Researcher: The target is a STAS/SEC14 domain-containing protein from Thermodesulfobacteriota: MDNPRIEWIRKEGRRCLQFIFHGKFTETDARTAVEEWRQIIAAAPEEQIILIWNCLEMNDYDQQARTLWQNACKEMKNRIEVIWVITNSILIRMGASVISVFTSLKIKVVGSEKEIRI

The starting nanobody, numbered sequentially rather than by an antibody scheme, is: QVQLVESGGGLVQPGGSLRLSCAASGSTRIVIARGWYRQAPGKQRELVAHITIFGDTRYADSVKGRFTISRDNAKNTVYLQMNSLKPEDTAVYYCNEGYAEFSGGVLTIDPDYQSWGQGTQVTVSS

Predicted complex (target, then binder):
Amino acid sequence: MDNPRIEWIRKEGRRCLQFIFHGKFTETDARTAVEEWRQIIAAAPEEQIILIWNCLEMNDYDQQARTLWQNACKEMKNRIEVIWVITNSILIRMGASVISVFTSLKIKVVGSEKEIRI
Amino acid sequence: QVQLVESGGGLVQPGGSLRLSCAASGSTRIVIARGWYRQAPGKQRELVAHITIFGDTRYADSVKGRFTISRDNAKNTVYLQMNSLKPEDTAVYYCNEGYAEFSGGVLTIDPDYQSWGQGTQVTVSS
């Protein structure tokens, strides 16, 4: 079972790339997902993309997974308009803050999908 | 109004050490990171070191192993210990503080939400 599951969705008439995490996000998960993410970006038009990290079912992550994810964000930075993170977890909020600092990407954190404003 | 006050700069011989300090005051924003950038004559400002509120650090490759960033949260102060200084380290060093903003139920972490100090000169010359 893929973690995260990566899919295109539409919100407010805009196309968004959603990453749906569940359980523990491991180093193995990150390696696989980063490769899939690269391929999706390479196949997409060159405009910037709104990302949604749906972490409502996410409990935990490996530090190596966060590092791999962070490096992927930096690699693809020019293709990212903004990242929305959906979480009620202080742990996930902390991880997002670290990623934002190291990548200089804008990240917005909300408690539910309804709070995303596109 | 946020004030970032750098100190500890100066003239030092190659191989020497300096410790920079940056005290922050007046902020009501959510601080997520503090750090140091530098700008040498004729060059663009570059990251030297960051430390997040969770203790994660990042260093420029050119200073890794020689410089150490640290903090004292009780004093709202961040430090840069600079060892084994080289002429190439000559620059104006700027303290930096990055923020998050909570508004309308949304926590926004935006790299453009930053404050800068006025800078302190470090000169490494024989």

All structures and binding effects here are predicted by computation, not measured.

The first step combines D56P, L107I and I109F. Binder Asp56 in CDR2 touches target Val98. In CDR3, Leu107 touches target Arg93 and Val109, and Ile109 touches target Ser97 and Ser100. What's the verdict?

Modeller: Favourable: predicted binding improves greatly, making this the current lead. Binder Pro56 meets target Val98 and Phe102, while Phe109 adds packing against target Ala96, Ile107 and Val109. Both CDR3 positions keep their backbone hydrogen bonds to the target strand. The aromatic ring probably fills the space between helix and strand, and proline may suit the nonpolar helix face better than aspartate, but their contributions aren't separated.

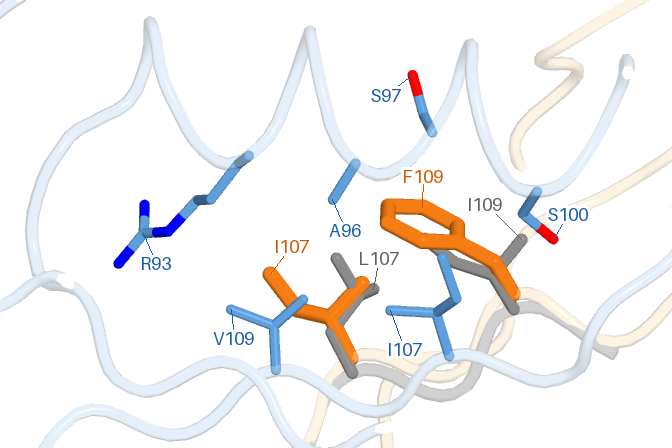
I109F and L107I by target Arg93, Ala96, Ser97, Ser100, Ile107 and Val109, with old side chains gray, new ones orange and target residues blue. Dashes in these pictures mark polar contacts in a single prediction; the text counts only contacts that most of the models share.

Researcher: Binder Phe54 in CDR2 rests on target Met94. If F54D were the only difference from the current lead, would predicted binding remain the same?

Modeller: No, it is predicted to fall sharply. Binder Asp54 only grazes target Ile90, the pose shifts, and binder Ile32, Ala33 and His50 lose target Val101. The ring against methionine probably provides a hydrophobic anchor that a small, charged group cannot replace.

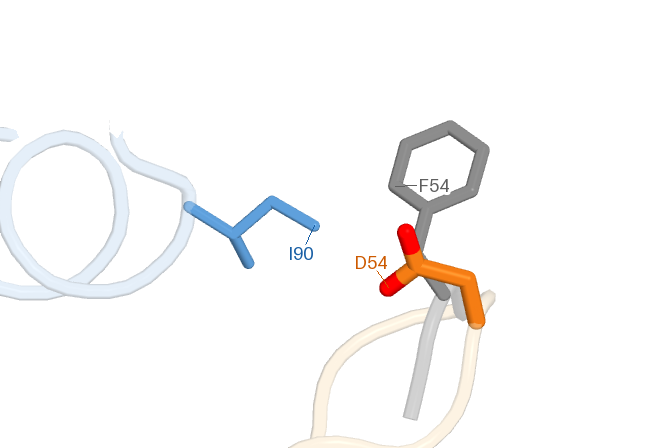
F54D near target Ile90, with the old binder laid onto the new pose.

Researcher: Binder Ala33 in CDR1 touches target Val101. In CDR2, His50 touches target Val101 and Phe102, and Pro56 target Val98 and Phe102. After A33P, H50Y and P56S, does predicted binding go down?

Modeller: Yes, it goes far down, and no reliable pose emerges. Proline might distort CDR1, tyrosine might crowd the target helix, and serine offers less nonpolar surface, but there are no contacts to tell these apart.

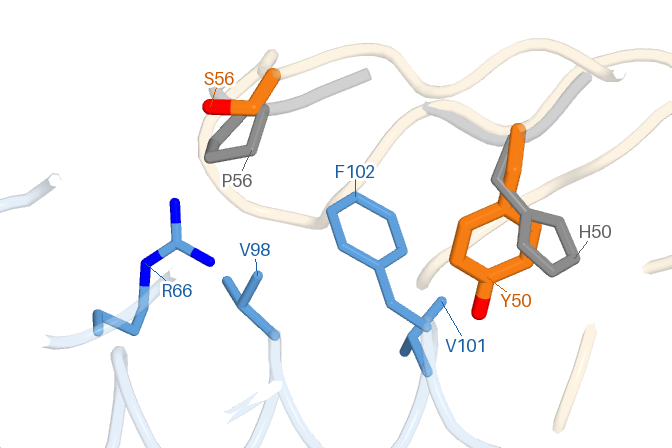
H50Y and P56S laid onto the earlier pose, near target Arg66, Val98, Val101 and Phe102.

Researcher: Binder Thr52 and Pro56 both contact target Val98 and Phe102, and the threonine also reaches target Val101. Do T52D and P56L disrupt association?

Modeller: Yes, predicted association is badly disrupted, leaving the binder's placement uncertain. Burying aspartate against this hydrophobic patch is probably costly, and leucine may fit poorly too.

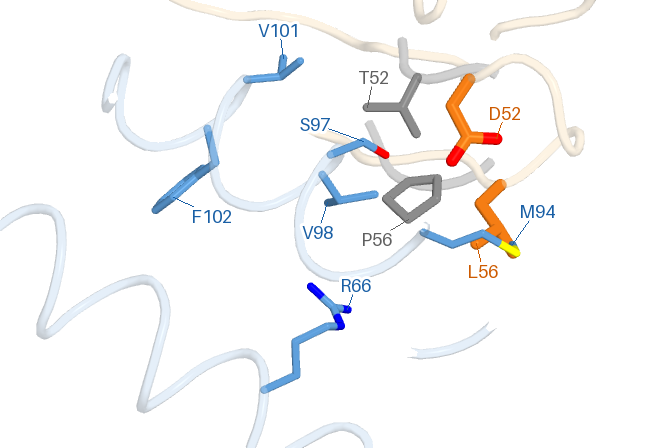
T52D and P56L near target Met94, Val98, Val101 and Phe102.

Researcher: In CDR3, Ile107 lies against target Arg93, and Thr108 against target Lys108. Would I107T with T108V disrupt binding?

Modeller: Yes, modelled binding is much weaker. Binder Val108 still touches the lysine, while Thr107 keeps its backbone hydrogen bond but loses the arginine. Threonine may be too small and polar to cover arginine's aliphatic stem, though the valine could share responsibility.

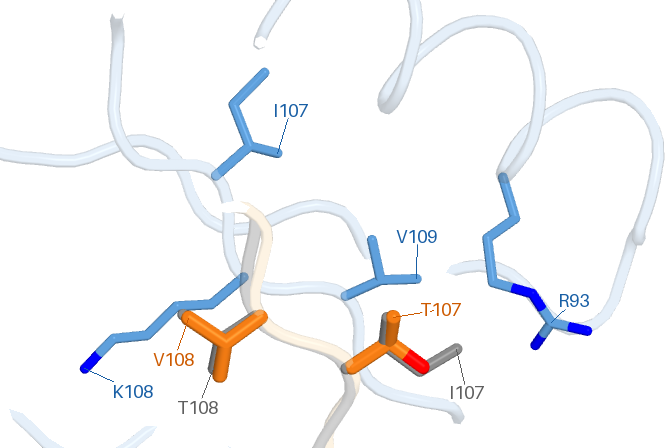
I107T and T108V beside target Arg93, Ile107, Lys108 and Val109.

Researcher: Binder Arg58 touches target Phe102 and hydrogen-bonds to its backbone, near target Lys74. Binder Phe109 spans the target helix and strand, and Asp110 forms a salt bridge with target Lys106. Does the R58W, F109E, D110E variant show enhanced affinity over the current lead?

Modeller: No, predicted affinity is greatly diminished, without a dependable pose. Putting a charge where the phenyl ring sits is a plausible cause, although either accompanying substitution could contribute.

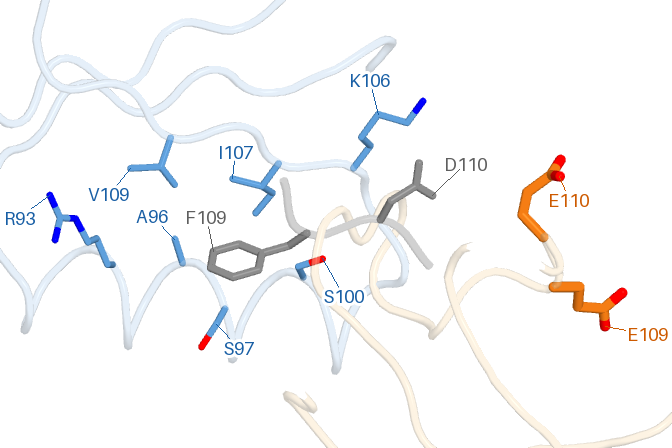
F109E and D110E laid onto the earlier pose, near target Ala96, Ser100, Lys106 and Ile107.

Researcher: In CDR3, Gly105 brushes target Val109, and Thr108 contacts target Lys108. What's the verdict on G105N with T108G?

Modeller: Unfavourable, with much weaker predicted binding and no trustworthy placement. The binder loop may need glycine's flexibility at 105 to turn, whereas glycine at 108 could loosen the stretch that pairs with the target strand.

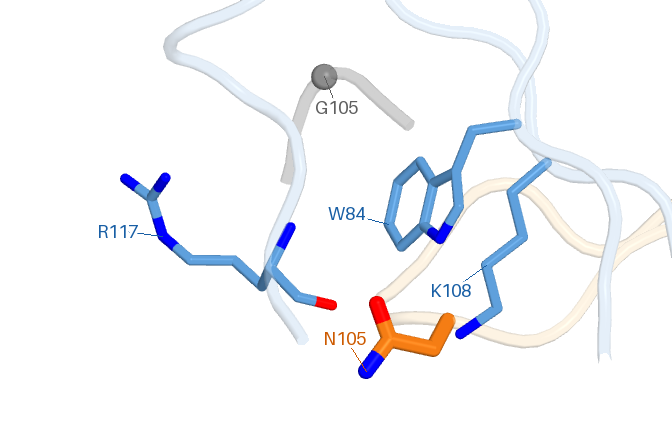
G105N laid onto the earlier pose, near target Trp84, Lys108 and Arg117.

Researcher: I107V and F109A shorten the binder side chains against target Arg93 and between the target helix and strand, respectively. With only those differences, would binding remain the same?

Modeller: No, it is expected to decrease steeply, and the pose becomes uncertain. Both remain nonpolar, so the likely problem is lost volume, especially the aromatic ring.

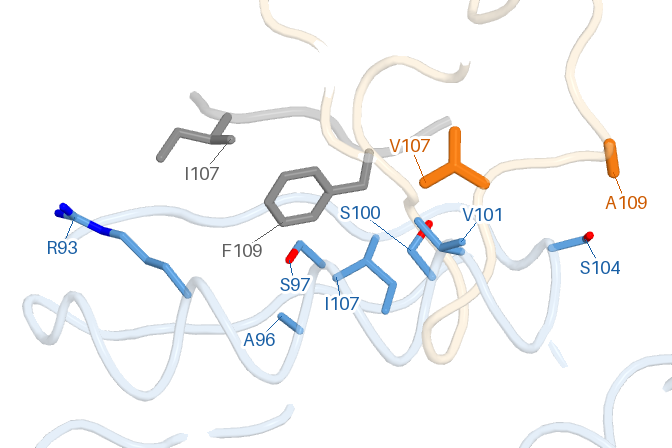
F109A and I107V laid onto the earlier pose, near target Arg93, Ala96, Ser97 and Ser100.

Researcher: Binder Thr108 and Asp110 meet target Lys108 and Lys106, respectively. After T108Q and D110Q, does binding go down?

Modeller: Yes, predicted binding drops a long way, with no convincing complex. Neutral glutamine cannot preserve the salt bridge, and losing the branched threonine may make CDR3 less inclined to form a strand.

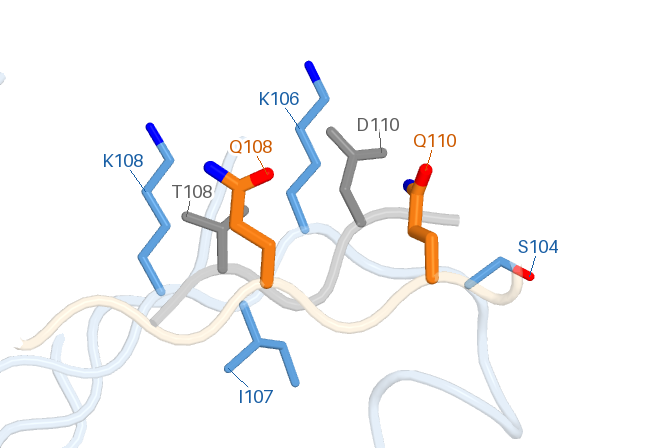
D110Q and T108Q near target Ser104, Lys106, Ile107 and Lys108.

Researcher: Binder Gly98 in CDR3 has no consistent target contact. Does G98R disrupt association?

Modeller: No, predicted association is promoted, and G98R joins the current lead. The arginine just reaches target Ser100 and Val101, while binder Pro111 regains a contact with target Lys106 lost in the first step. Replacing glycine may steady the loop, since such light contacts hardly explain the gain.

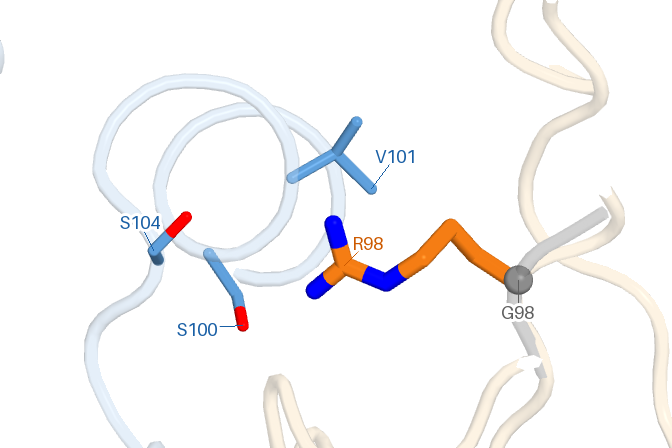
G98R near target Ser100, Val101 and Ser104.

Researcher: Binder Arg58 still touches target Phe102 and bonds to its backbone, while Gln114 in CDR3 has no lasting contact. Would R58N with Q114E disrupt binding?

Modeller: No, the pair enhances predicted binding, and both are carried forward. Binder Asn58 keeps the packing without the hydrogen bond, and Glu114 stays off the target, so contacts don't explain the gain. Less positive charge may suit this lysine-rich site, where earlier models place the arginine near target Lys74.

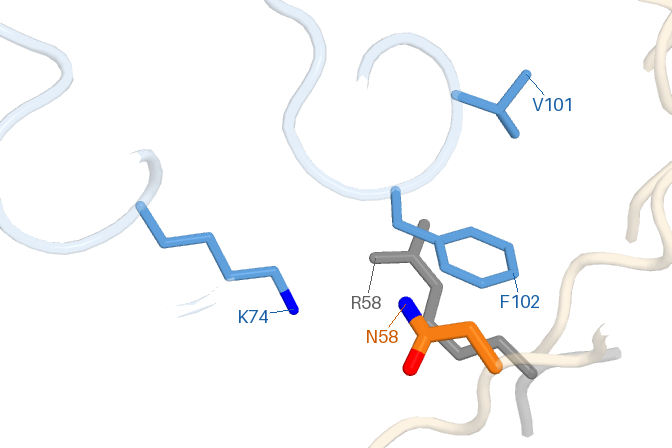
R58N near target Lys74, Val101 and Phe102.

Researcher: Binder Ile32 in CDR1 contacts target Val101, and binder Ile107 contacts target Arg93. Does the I32Y, I107L variant show enhanced affinity over the current lead?

Modeller: No, computed affinity is much diminished. Binder Tyr32 adds a hydrogen bond to target Ser100, but Leu107 loses the arginine, and binder Ala33 and Thr52 lose target Val101. The bulky tyrosine may displace its neighbours on the helix, at a cost the new contacts don't repay.

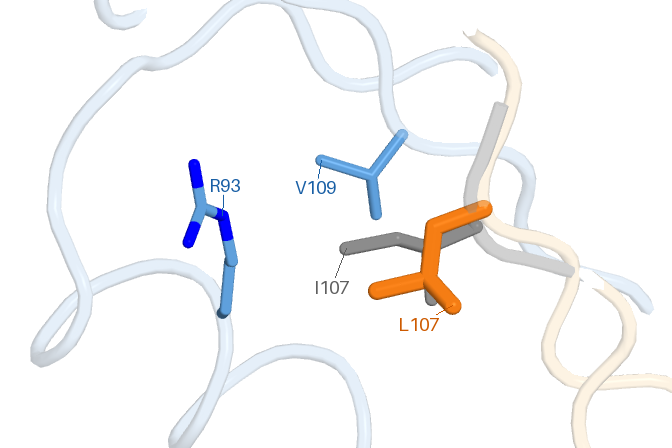
I107L beside target Arg93 and Val109.

Researcher: Binder His50 touches target Val101 and Phe102, Phe109 lies between the target helix and strand, and Asp110 pairs with target Lys106. What's the verdict on H50R, F109I and D110Y?

Modeller: Unfavourable: predicted binding is far weaker, and the pose is unresolved. A charge beside the hydrophobic patch, the missing phenyl ring at 109 and the loss of the acid could each contribute.

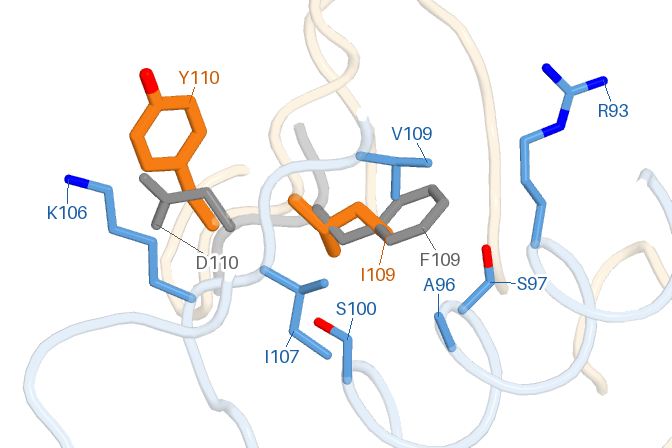
F109I and D110Y near target Ala96, Ser97, Ser100, Lys106 and Ile107.

Researcher: Binder Pro56 covers target Val98 and Phe102, Val106 in CDR3 touches target Lys108 and Val110, and Asp110 makes its salt bridge. With P56V, V106I and D110I, would binding remain the same?

Modeller: No, it is predicted to decrease greatly. Binder Val56 keeps both partners and Ile106 adds target Trp84, but Ile110 has no stable contact and binder Phe109 loses target Val109. The missing salt bridge is a likely cause, though it isn't isolated.

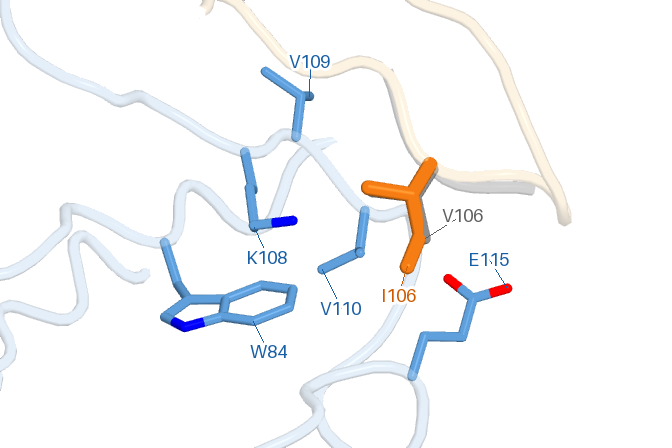
V106I near target Trp84, Lys108, Val109, Val110 and Glu115.

Researcher: Binder His50 and Asn58 both touch target Phe102, and the histidine also meets target Val101. After H50M and N58F, does binding go down?

Modeller: Yes, modelled binding goes down. Both new residues touch target Phe102, but the methionine misses target Val101, whose backbone now hydrogen-bonds to binder Arg98. Fit seems to matter more here than added hydrophobicity.

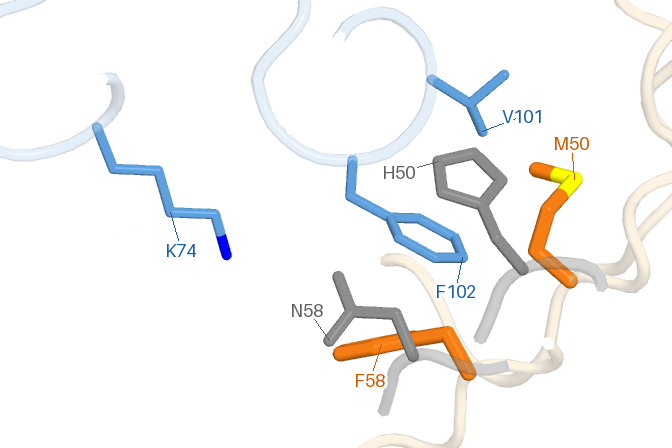
H50M and N58F near target Lys74, Val101 and Phe102.

Researcher: Binder Ile107 leans on target Arg93 and shares a backbone hydrogen bond with target Val109. Does I107L alone disrupt association?

Modeller: No, predicted association is essentially unaffected, and the current lead keeps isoleucine. Leucine preserves both interactions, so either isomer apparently serves. This implicates I32Y in the loss from the paired step, and suggests the first step's gain owes more to D56P, I109F or both.

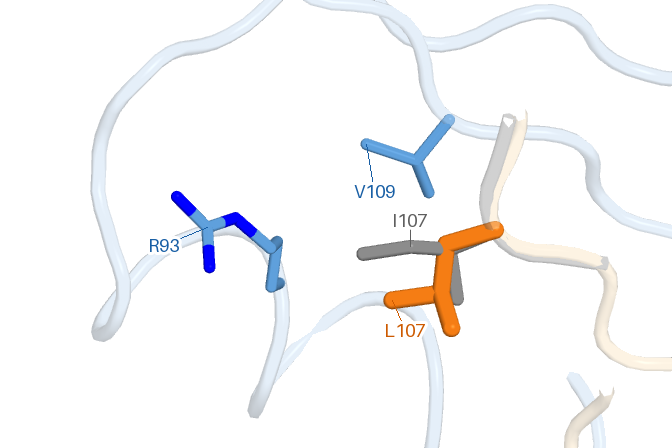
I107L with target Arg93 and Val109.

Researcher: Binder Ala33, Phe54 and Asn58 touch target Val101, Met94 and Phe102, respectively. Would A33L, F54S and N58F disrupt binding?

Modeller: Yes, predicted binding is severely disrupted. Binder Ser54 only skims the methionine, and Phe58 has no steady partner. Binder Leu33 retains target Val101, but binder Ile32 and His50 lose it. That echoes F54D and suggests a lost anchor, perhaps with crowding from leucine.

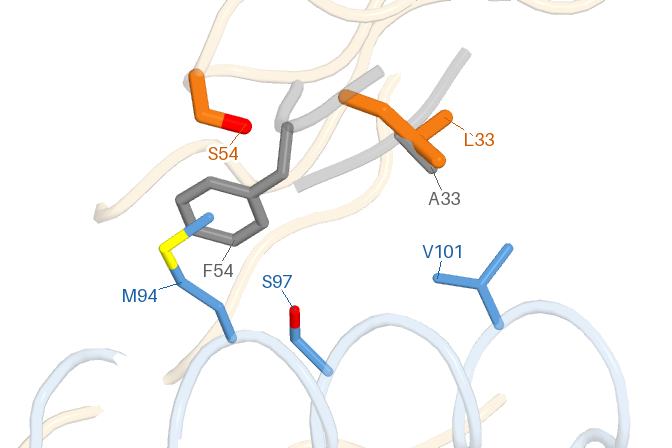
F54S and A33L near target Met94, Ser97 and Val101.

Researcher: Which design is best overall?

Modeller: The one carrying D56P, R58N, G98R, L107I, I109F and Q114E. It has a confidently modelled interface and far better predicted binding than the start: QVQLVESGGGLVQPGGSLRLSCAASGSTRIVIARGWYRQAPGKQRELVAHITIFGPTNYADSVKGRFTISRDNAKNTVYLQMNSLKPEDTAVYYCNERYAEFSGGVITFDPDYESWGQGTQVTVSS

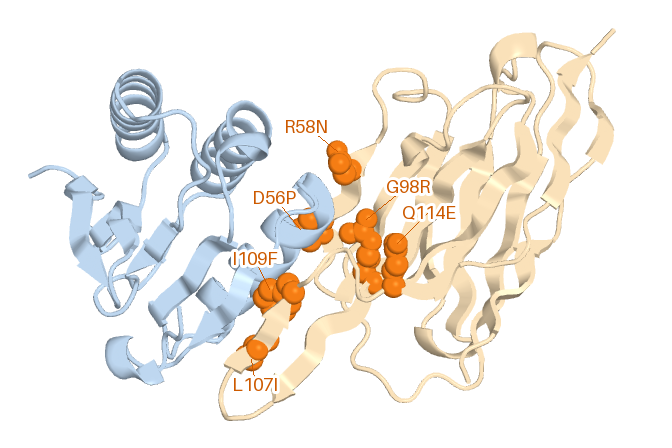
The final complex, with the target pale blue, the binder pale orange and side chains that differ from the start as orange spheres.

Researcher: What does this target want from a binder?

Modeller: The predictions favour two adjoining grips. In one, binder positions 107 and 109 pair their backbones with the target strand. The preferred side chains are isoleucine or leucine at 107 against target Arg93, phenylalanine at 109 between helix and strand, and aspartate at 110 facing target Lys106, with binder Gly105, Val106 and Thr108 retained.

In the other, binder Phe54 covers target Met94, while binder Ile32, Ala33, His50, Thr52, Pro56 and Asn58 fit around the helix patch of target Val98, Val101 and Phe102. Binder Arg98 is favoured at the edge, as is Glu114 in combination with Asn58.

The predictions discourage shrinking the aromatic anchors, putting charge against the hydrophobic patch, enlarging the CDR1 residues around target Val101 and giving up the salt bridge. Most of these preferences are inferred from combined substitutions, and only binder positions 54, 98 and 107 are varied alone.